A helical minibinder against a CRP/FNR family regulator

The binder covers a largely helical surface of a CRP/FNR family transcriptional regulator from Alcaligenaceae, where hydrophobic and charged side chains mingle beside strands and loops. It has 74 residues and makes contact mainly through its first and third helices. All structures and binding effects described here are computed predictions, and none has been measured.

Target: MTILQDVCNLLRLNFALKPRTKGEPELLFQHRQFKAGEHIYRMGQPFTVLYIVQYGFLKTVLRNTEGDERVLSFPMQGDLLGFDGIYRNRYTSDTEALTDCDLITLPFKQLLTPGHANGELEQMIYLAASREIALERCGMGLSITVKSEARVARFLAMQSKRYTNLGYSSKNFLLPMTRRDMGSYLGLTLETISRSLSTLATAGIISVNRRDIHILRPELLILPPNFPALPEEMNKPAA

Starting binder: MISVEEIKEMIKNEIKQIEEILEESGVSEEFKERLKELKEEFKKATSKEELKELLQALIELLRYIFWEIIQQNR

The two are predicted to dock like this:
């Protein structure tokens, strides 16, 4: 069971909860477990739950009627899932676990209940959704990078920053997605991804062993413009 | 506390950055015009229900643009 303060901490937003009033009931959130390969939800399924990633790695995918797929994002700890279903009442993407995952469930009905004092939770959801939009915008910016090596390098910089923000190594990490999924996200073929990684390795910028990445020259890996900042990077005082 | 107006400003700033990417991308002017329309609607929004509706519209537009850019880049 997870309380509202735990949700706030996990989302890592520039947001501070008000102290609880004496005698005020604690809002509790349940968890769901998913195995690698399981879908959290599929496009078209009725929307009932938002999710926040407690741990694990996932991918979010769009499908069209001709069977084409496009990877939109690679959610991980602290990320919000299912925000794209709120207005349509149906999920508009597939989300699949890449690893075993533990997700906090946010029942949408509780967010809408009249007279219930969930204003802070709802505000945190909007802030988290805004950050997800910023992450999707960063992915769009990667797609217009002309040189494939630069596109892959910026992706690695992005992943390194996300791991660092979670307290993991900035220089030694595992990429949880396949080369194919990476290519679908970046708009590059599997072969181009492989060549770009080899080029970066030959240049002495990275070392690659399957999905294990070692960044040798971090100063040469430049983040996408306007990558979302974390509260620790923005301002120390609570707002 | 972050207000409805503060959330609107954050989203408006994101739209501005998306507009800059669109200028570099060469995608259809239709996407640029739709994004400009959303920007104006976010400015006018006064309720959370309006924000939910506009946020969904922005998400859907971003995903269409994203797909278009990737397909144009092979």
């Amino acid at each position: 069971m997870t309380i509202l303060q735990d949700v706030c901490n996990l989302l890592r937003l520039n947001f501070a909860l008000k102290p609880r009033t004496k005698g005020e009931p604690e809002l509790l959130f349940q968890h769901r477990q998913f195995k690698a390969g399981e879908h959290i939800y599929r496009m078209g399924q009725p929307f009932t739950v938002l999710y926040i990633v407690q741990y694990g790695f996932l991918k979010t995918v769009l499908r069209n009627t001709e069977g084409d797929e496009r990877v939109l994002s690679f959610p991980m700890q602290g990320d919000l899932l299912g925000f794209d279903g709120i207005y349509r009442n149906r999920y508009t993407s597939d989300t699949e676990a890449l690893t075993d995952c533990d997700l906090i469930t946010l029942p949408f009905k509780q967010l809408l209940t009249p007279g219930h004092a969930n204003g802070e939770l709802e505000q945190m959801i909007y802030l988290a959704a805004s950050r997800e939009i910023a992450l999707e915008r960063c992915g769009m910016g990667l797609s217009i990078t002309v040189k494939s090596e630069a596109r892959v390098a910026r992706f690695l910089a992005m992943q390194s920053k996300r791991y660092t923000n979670l307290g993991y190594s900035s220089k030694n990490f595992l990429l949880p997605m396949t080369r194919r999924d990476m290519g679908s996200y970046l708009g590059l073929t599997l072969e181009t991804i492989s060549r770009s990684l080899s080029t970066l390795a030959t240049a002495g910028i990275i070392s690659v062993n399957r999905r294990d990445i070692h960044i040798l020259r971090p100063e040469l890996l430049i983040l996408p413009p306007n990558f979302p900042a974390l509260p620790e990077e923005m301002n120390k005082p609570a707002a | 506390m972050i207000s409805v107006e503060e959330i609107k400003e954050m989203i408006k700033n994101e739209i501005k950055q998306i507009e800059e990417i669109l200028e570099e991308s060469g995608v259809s002017e239709e996407f640029k015009e739709r994004l400009k329309e959303l920007k104006e609607e976010f400015k006018k929004a006064t309720s959370k229900e309006e924000l939910k509706e506009l946020l969904q519209a922005l998400i859907e537009l971003l995903r269409y643009i994203f797909w278009e850019i990737i397909q144009q880049n092979r």

Each round makes substitutions in the reference, the best binder so far, and is judged against it. Since substitutions arrive together, their individual effects can only be inferred.

1. E53G/E60Q/R74K. Binder Glu53 hydrogen-bonds to target Tyr87, Glu60 forms a salt bridge with target Arg88, and Arg74 grazes target Gly187. The variant ranks far worse. Gly53 hardly reaches Tyr87, Gln60 rests on target Thr92 without the salt bridge, and Lys74 finds no steady partner. Losing both polar links to one target loop is the likely cost.

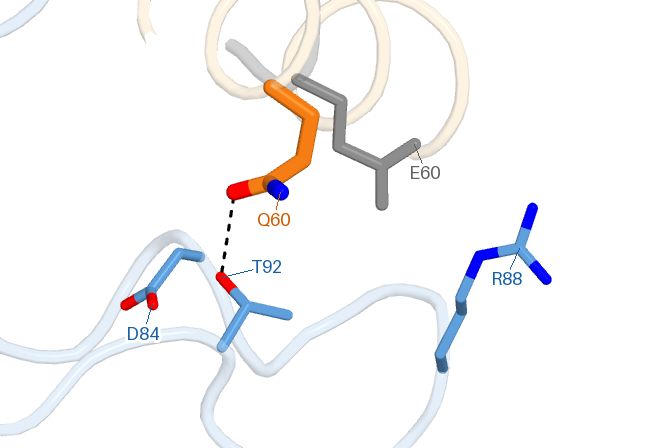
E60Q near target Asp84, Arg88 and Thr92, with the old side chain gray, the new one orange and target residues blue. In every panel, a dashed line is a polar contact in that particular model; the text counts only contacts that most of the models share.

2. I11L/L58W/F66Y. Binder Ile11 brushes target Ser130, Leu58 lies against target Ile133, and Phe66 against target Leu72, Gly139 and Met140. This combination comes out far behind in the prediction. Leu11 and Trp58 pack on the same partners, while Tyr66 gives up Gly139 and hydrogen-bonds to the backbone of target Tyr185. Added bulk may be responsible, but the contacts offer no clear explanation.

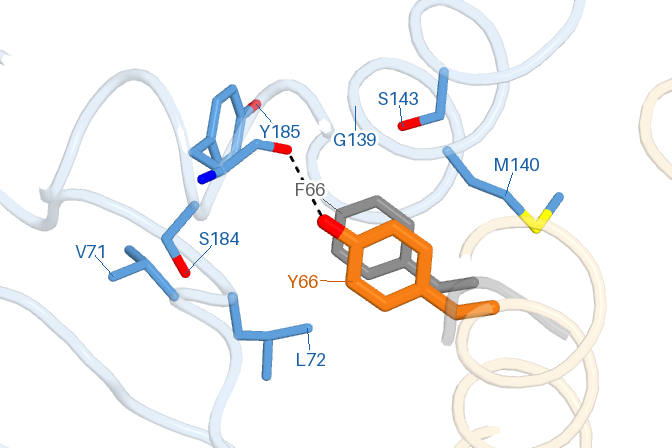
F66Y with target Leu72, Gly139, Met140 and Tyr185.

3. I7F/E14K/I70L. In the reference, Ile7 packs on target Tyr126, Glu14 pairs with target Arg137, and Ile70 touches target Arg70, Ser143 and Gly187. The set is predicted to be severely damaging. No reliable pose emerges, so new contacts cannot be read. Charge reversal is a reasonable suspect, since lysine would face an arginine.

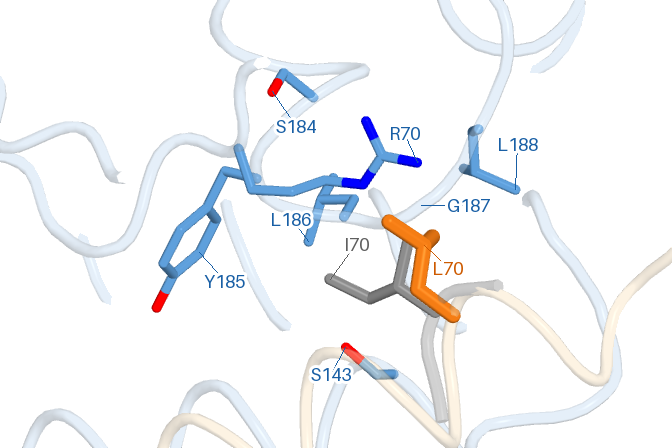
I70L overlaid on the reference pose, near target Arg70, Ser143 and Gly187.

4. I2P/M10V/I70L. Binder Ile2 contacts target Gln123 and Leu127, Met10 also meets Leu127, and Ile70 sits by target Arg70, Ser143 and Gly187. The result is inferior by the score. Pro2 preserves a backbone hydrogen bond to Gln123, but Val10 only skims target Ser130, and Leu70 loses Gly187. Thinner packing at both ends of the interface may account for this.

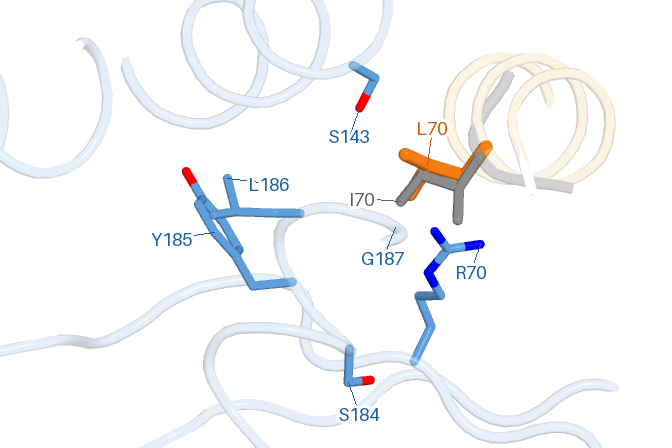
I70L beside target Arg70, Ser143 and Gly187.

5. I18V/K48L/L55Y. Binder Ile18 covers target Arg137 and Met140, Lys48 packs and makes a backbone hydrogen bond with target Tyr126, and Leu55 lies on Tyr126 and target Ile133. Together the substitutions are expected to hurt badly. Tyr55 adds target Phe83, but Val18 and Leu48 hold no steady contact. Perhaps the larger ring disturbs the fit, as contacts elsewhere also disappear.

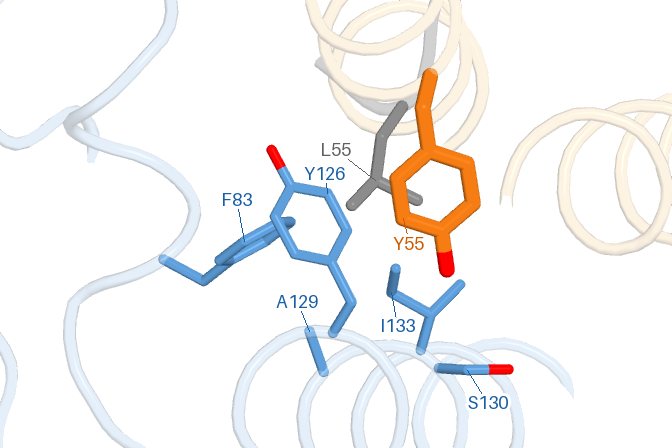
L55Y among target Phe83, Tyr126 and Ile133.

6. I2L/I7E/F66Y. Binder Ile2 holds target Gln123 and Leu127, Ile7 meets target Tyr126, and Phe66 rests on target Leu72, Gly139 and Met140. This variant ranks worse. Leu2 keeps only Leu127, Glu7 leaves Tyr126, and Tyr66 trades Gly139 for target Leu62. A carboxylate is probably a poor replacement for hydrophobic packing on the Tyr126 ring.

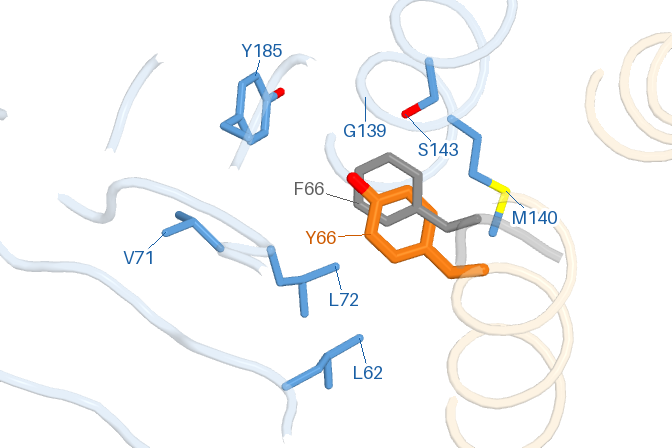
F66Y with target Leu62, Leu72, Gly139 and Met140.

7. E14D/K48R/L62F. Binder Glu14 engages target Ala134 and Arg137, Lys48 contacts target Tyr126, and binder Leu62 packs on target Met140. The prediction puts the variant far behind. Its placement on the target is too uncertain to interpret. Both charges are conserved, so reach or bulk may matter, but the cause remains unresolved.

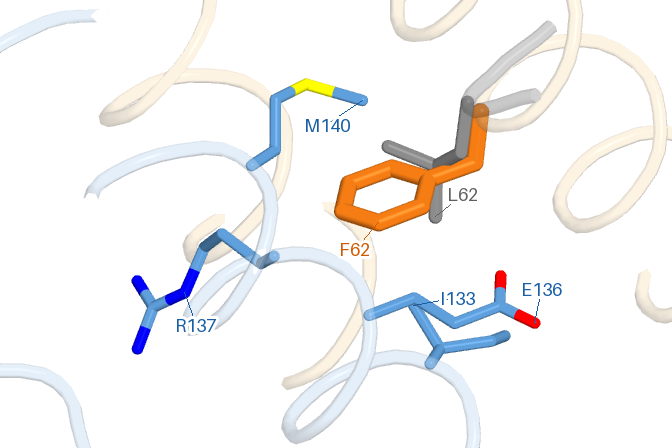
L62F near target Ile133, Glu136, Arg137 and Met140.

8. I11S/E14D/Q17E. Binder Ile11 grazes target Ser130, Glu14 meets target Ala134 and Arg137, and Gln17 packs on Arg137 and hydrogen-bonds to target Asn226. The trio is predicted to be damaging. Asp14 and Glu17 both form salt bridges with Arg137, yet the Ala134 contact and Asn226 hydrogen bond go, and Ser11 has no steady partner. An extra charge pair apparently cannot offset those losses.

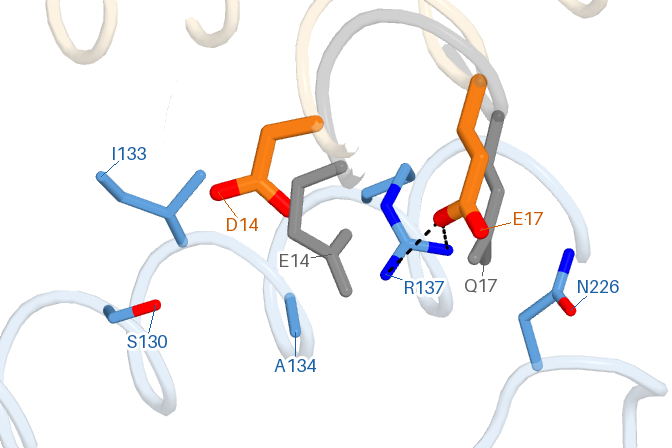
Q17E and E14D with target Ile133, Ala134, Arg137 and Asn226.

9. I7V/K52L/F66N. Binder Ile7 touches target Tyr126, Lys52 lies along target Ile86 and Tyr126 while pairing with target Glu122, and Phe66 covers target Leu72, Gly139 and Met140. The variant ranks better and becomes the reference. Val7 retains Tyr126, and Leu52 packs on that ring and target Phe83. Asn66 stays against Met140 while hydrogen-bonding to target Glu136, through both backbone and side chain, and to target Ser143. A compact amide plausibly serves these polar groups better than phenylalanine or tyrosine, although Leu52 could equally contribute.

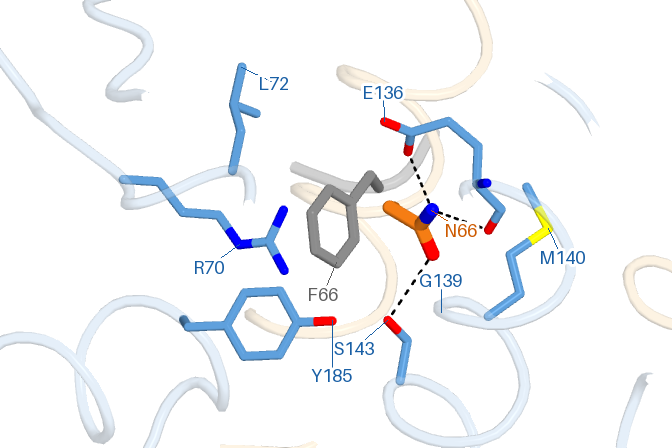
F66N with target Glu136, Met140 and Ser143.

10. V7L/Q56V/I70Q. Binder Val7 rests on target Tyr126. Gln56 packs on target Phe83, Asp84, Ile86 and Tyr87, with hydrogen bonds to that backbone, and Ile70 touches target Ser143, Leu186 and Gly187. This set comes out ahead in the prediction and is carried forward. Leu7 keeps Tyr126, and Val56 keeps the packing without the hydrogen bonds. Gln70 hydrogen-bonds to target Arg70 and the backbone of target Tyr185, which neither isoleucine nor leucine can do with its side chain, and this may underlie the gain.

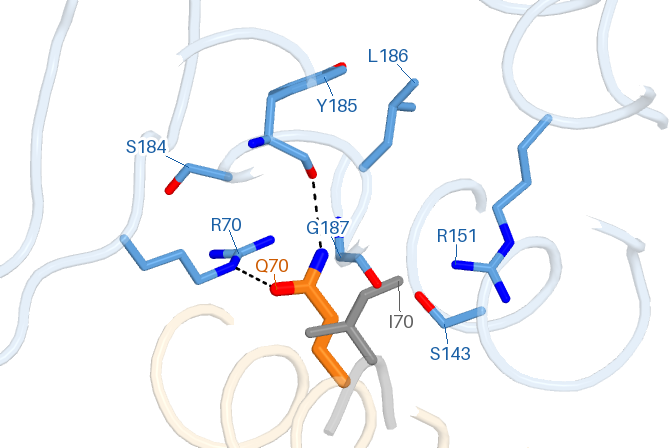
I70Q with target Arg70, Tyr185 and Gly187.

11. I18F/E24D/L55K. Binder Ile18 packs on target Arg137, Glu24 skims target Ile144, and Leu55 sits on target Ala129 and Ile133. By the score, the variant is inferior. Phe18 scarcely meets Arg137, Asp24 loses touch, and Lys55 lies on target Ser130 and Ile133. A charge on this largely nonpolar patch is probably unfavorable, and binder Glu14 loses packing too.

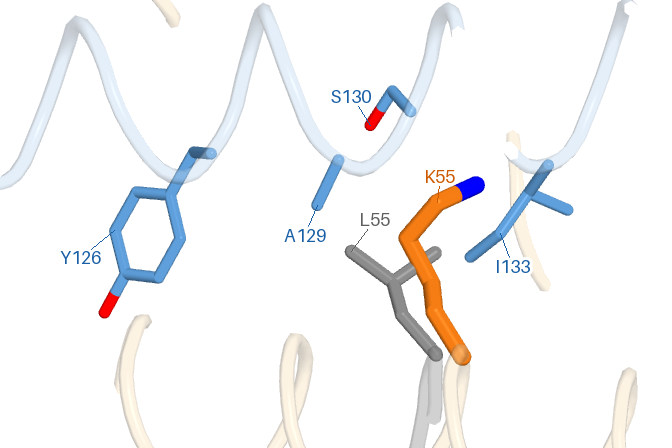
L55K near target Ala129, Ser130 and Ile133.

12. I15L/T46S/I59V. Binder Ile15 and Thr46 have no steady target partners, whereas Ile59 contacts target Phe83, Ala129, Glu132 and Ile133. The substitutions are predicted to be advantageous, and all enter the reference. Leu15 and Ser46 remain outside the interface, and Val59 sheds Phe83. Elsewhere, binder Met1, Ile2 and Ile11 gain packing while Lys48 and Leu52 lose some. The binder may settle differently, but the contacts alone do not explain the improvement.

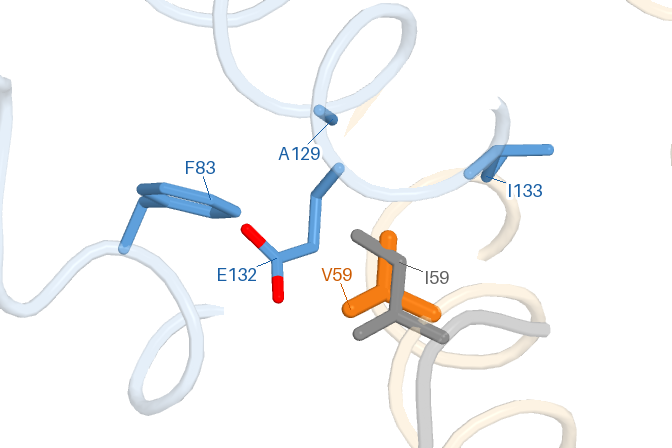
I59V with target Phe83, Ala129, Glu132 and Ile133.

13. Q17Y/L55V/I69Y. Binder Gln17 lies on target Arg137, Leu55 on target Tyr126 and Ala129, and Ile69 on target Met140 and Ile144. This design ranks worse. Both tyrosines retain the old partners, with Tyr69 adding target Ser143, but Val55 only brushes target Ala129 and Ile133. Valine seems too short to replace leucine here.

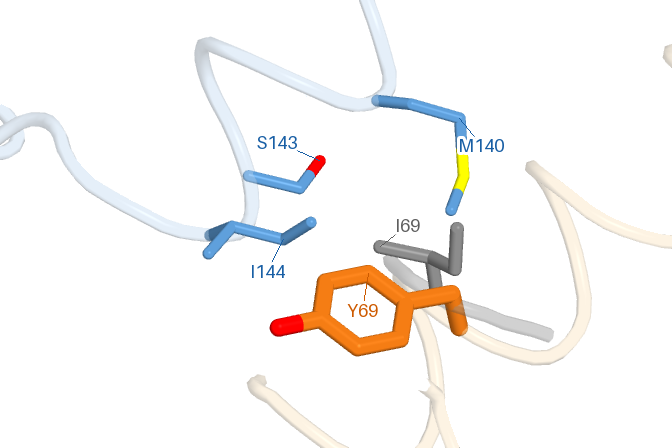
I69Y against target Met140, Ser143 and Ile144.

14. M1V/W67Y/Q70H. Binder Met1 touches target Phe15, Gly119 and Gln123, Trp67 spreads over the target strands at Leu62 to Asn64 and Asp68 to Arg70, and Gln70 bonds to target Arg70 and Tyr185. The change is expected to hurt considerably. Val1 loses steady contact, and Tyr67 covers less surface despite hydrogen-bonding to Asn64. His70 keeps Arg70 but exchanges the Tyr185 backbone for target Ser143. Reduced coverage probably outweighs the new hydrogen bonds.

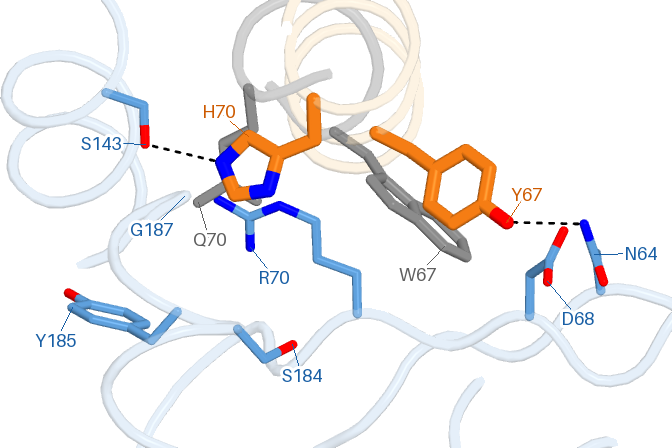
Q70H and W67Y with target Asn64, Asp68, Arg70, Ser143 and Tyr185.

15. E53D/L55T/V56T. Binder Glu53 packs on target Tyr87, Leu55 on target Tyr126 and Ala129, and Val56 on target Phe83, Asp84, Ile86 and Tyr87. The variant comes out behind in the prediction. Asp53 barely reaches the target, Thr55 keeps only Ala129, and Thr56 only Phe83 and Ile86. Shorter or more polar side chains appear to leave the two target tyrosines poorly covered.

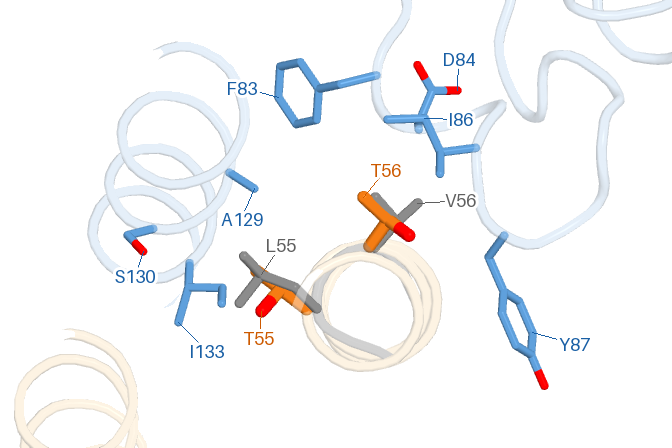
V56T and L55T near target Phe83, Ile86, Tyr87 and Ala129.

The best design is the round 12 reference, carrying I7L/I15L/T46S/K52L/Q56V/I59V/F66N/I70Q. It ranks far better than the start, and its interface is predicted with confidence.

Final binder: MISVEELKEMIKNELKQIEEILEESGVSEEFKERLKELKEEFKKASSKEELLELLVALVELLRYINWEIQQQNR

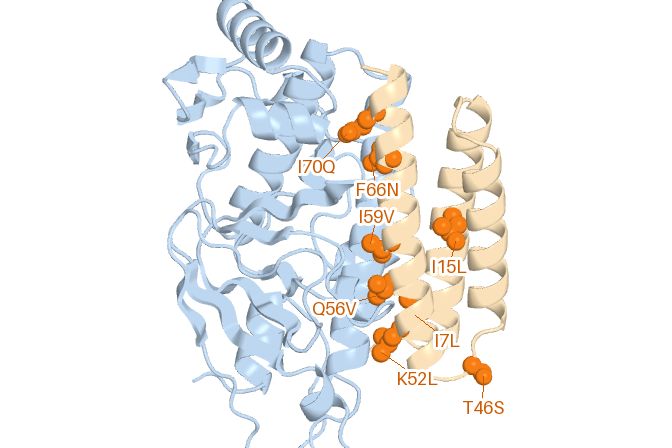
The final complex, with the target pale blue, the binder pale orange and side chains that differ from the start as orange spheres.

The predictions favor moderately sized aliphatic side chains on the hydrophobic part of this target: binder Leu7, Leu52 and Leu55 around target Tyr126, Val56 against target Phe83 to Tyr87, and Val59 by target Ala129 and Ile133. Binder Ile18, Leu62, Ile65 and Ile69 cover target Met140. Where the target offers polar groups, amides are favored, with binder Asn66 bonding to target Glu136 and Gln70 to target Arg70 and the Tyr185 backbone. The best design also keeps Trp67 across the strands, Met1 on target Phe15, and Glu14 and Glu60 opposite target Arg137 and Arg88.

The predictions argue against a larger, shorter or charged replacement for binder Leu55, tyrosine at 66, leucine or histidine at 70, and shortening or removing the charge of the glutamates at 14, 53 and 60. Each of these was tried only alongside other substitutions, so the cautions are firmest where the pattern recurs, as at position 55.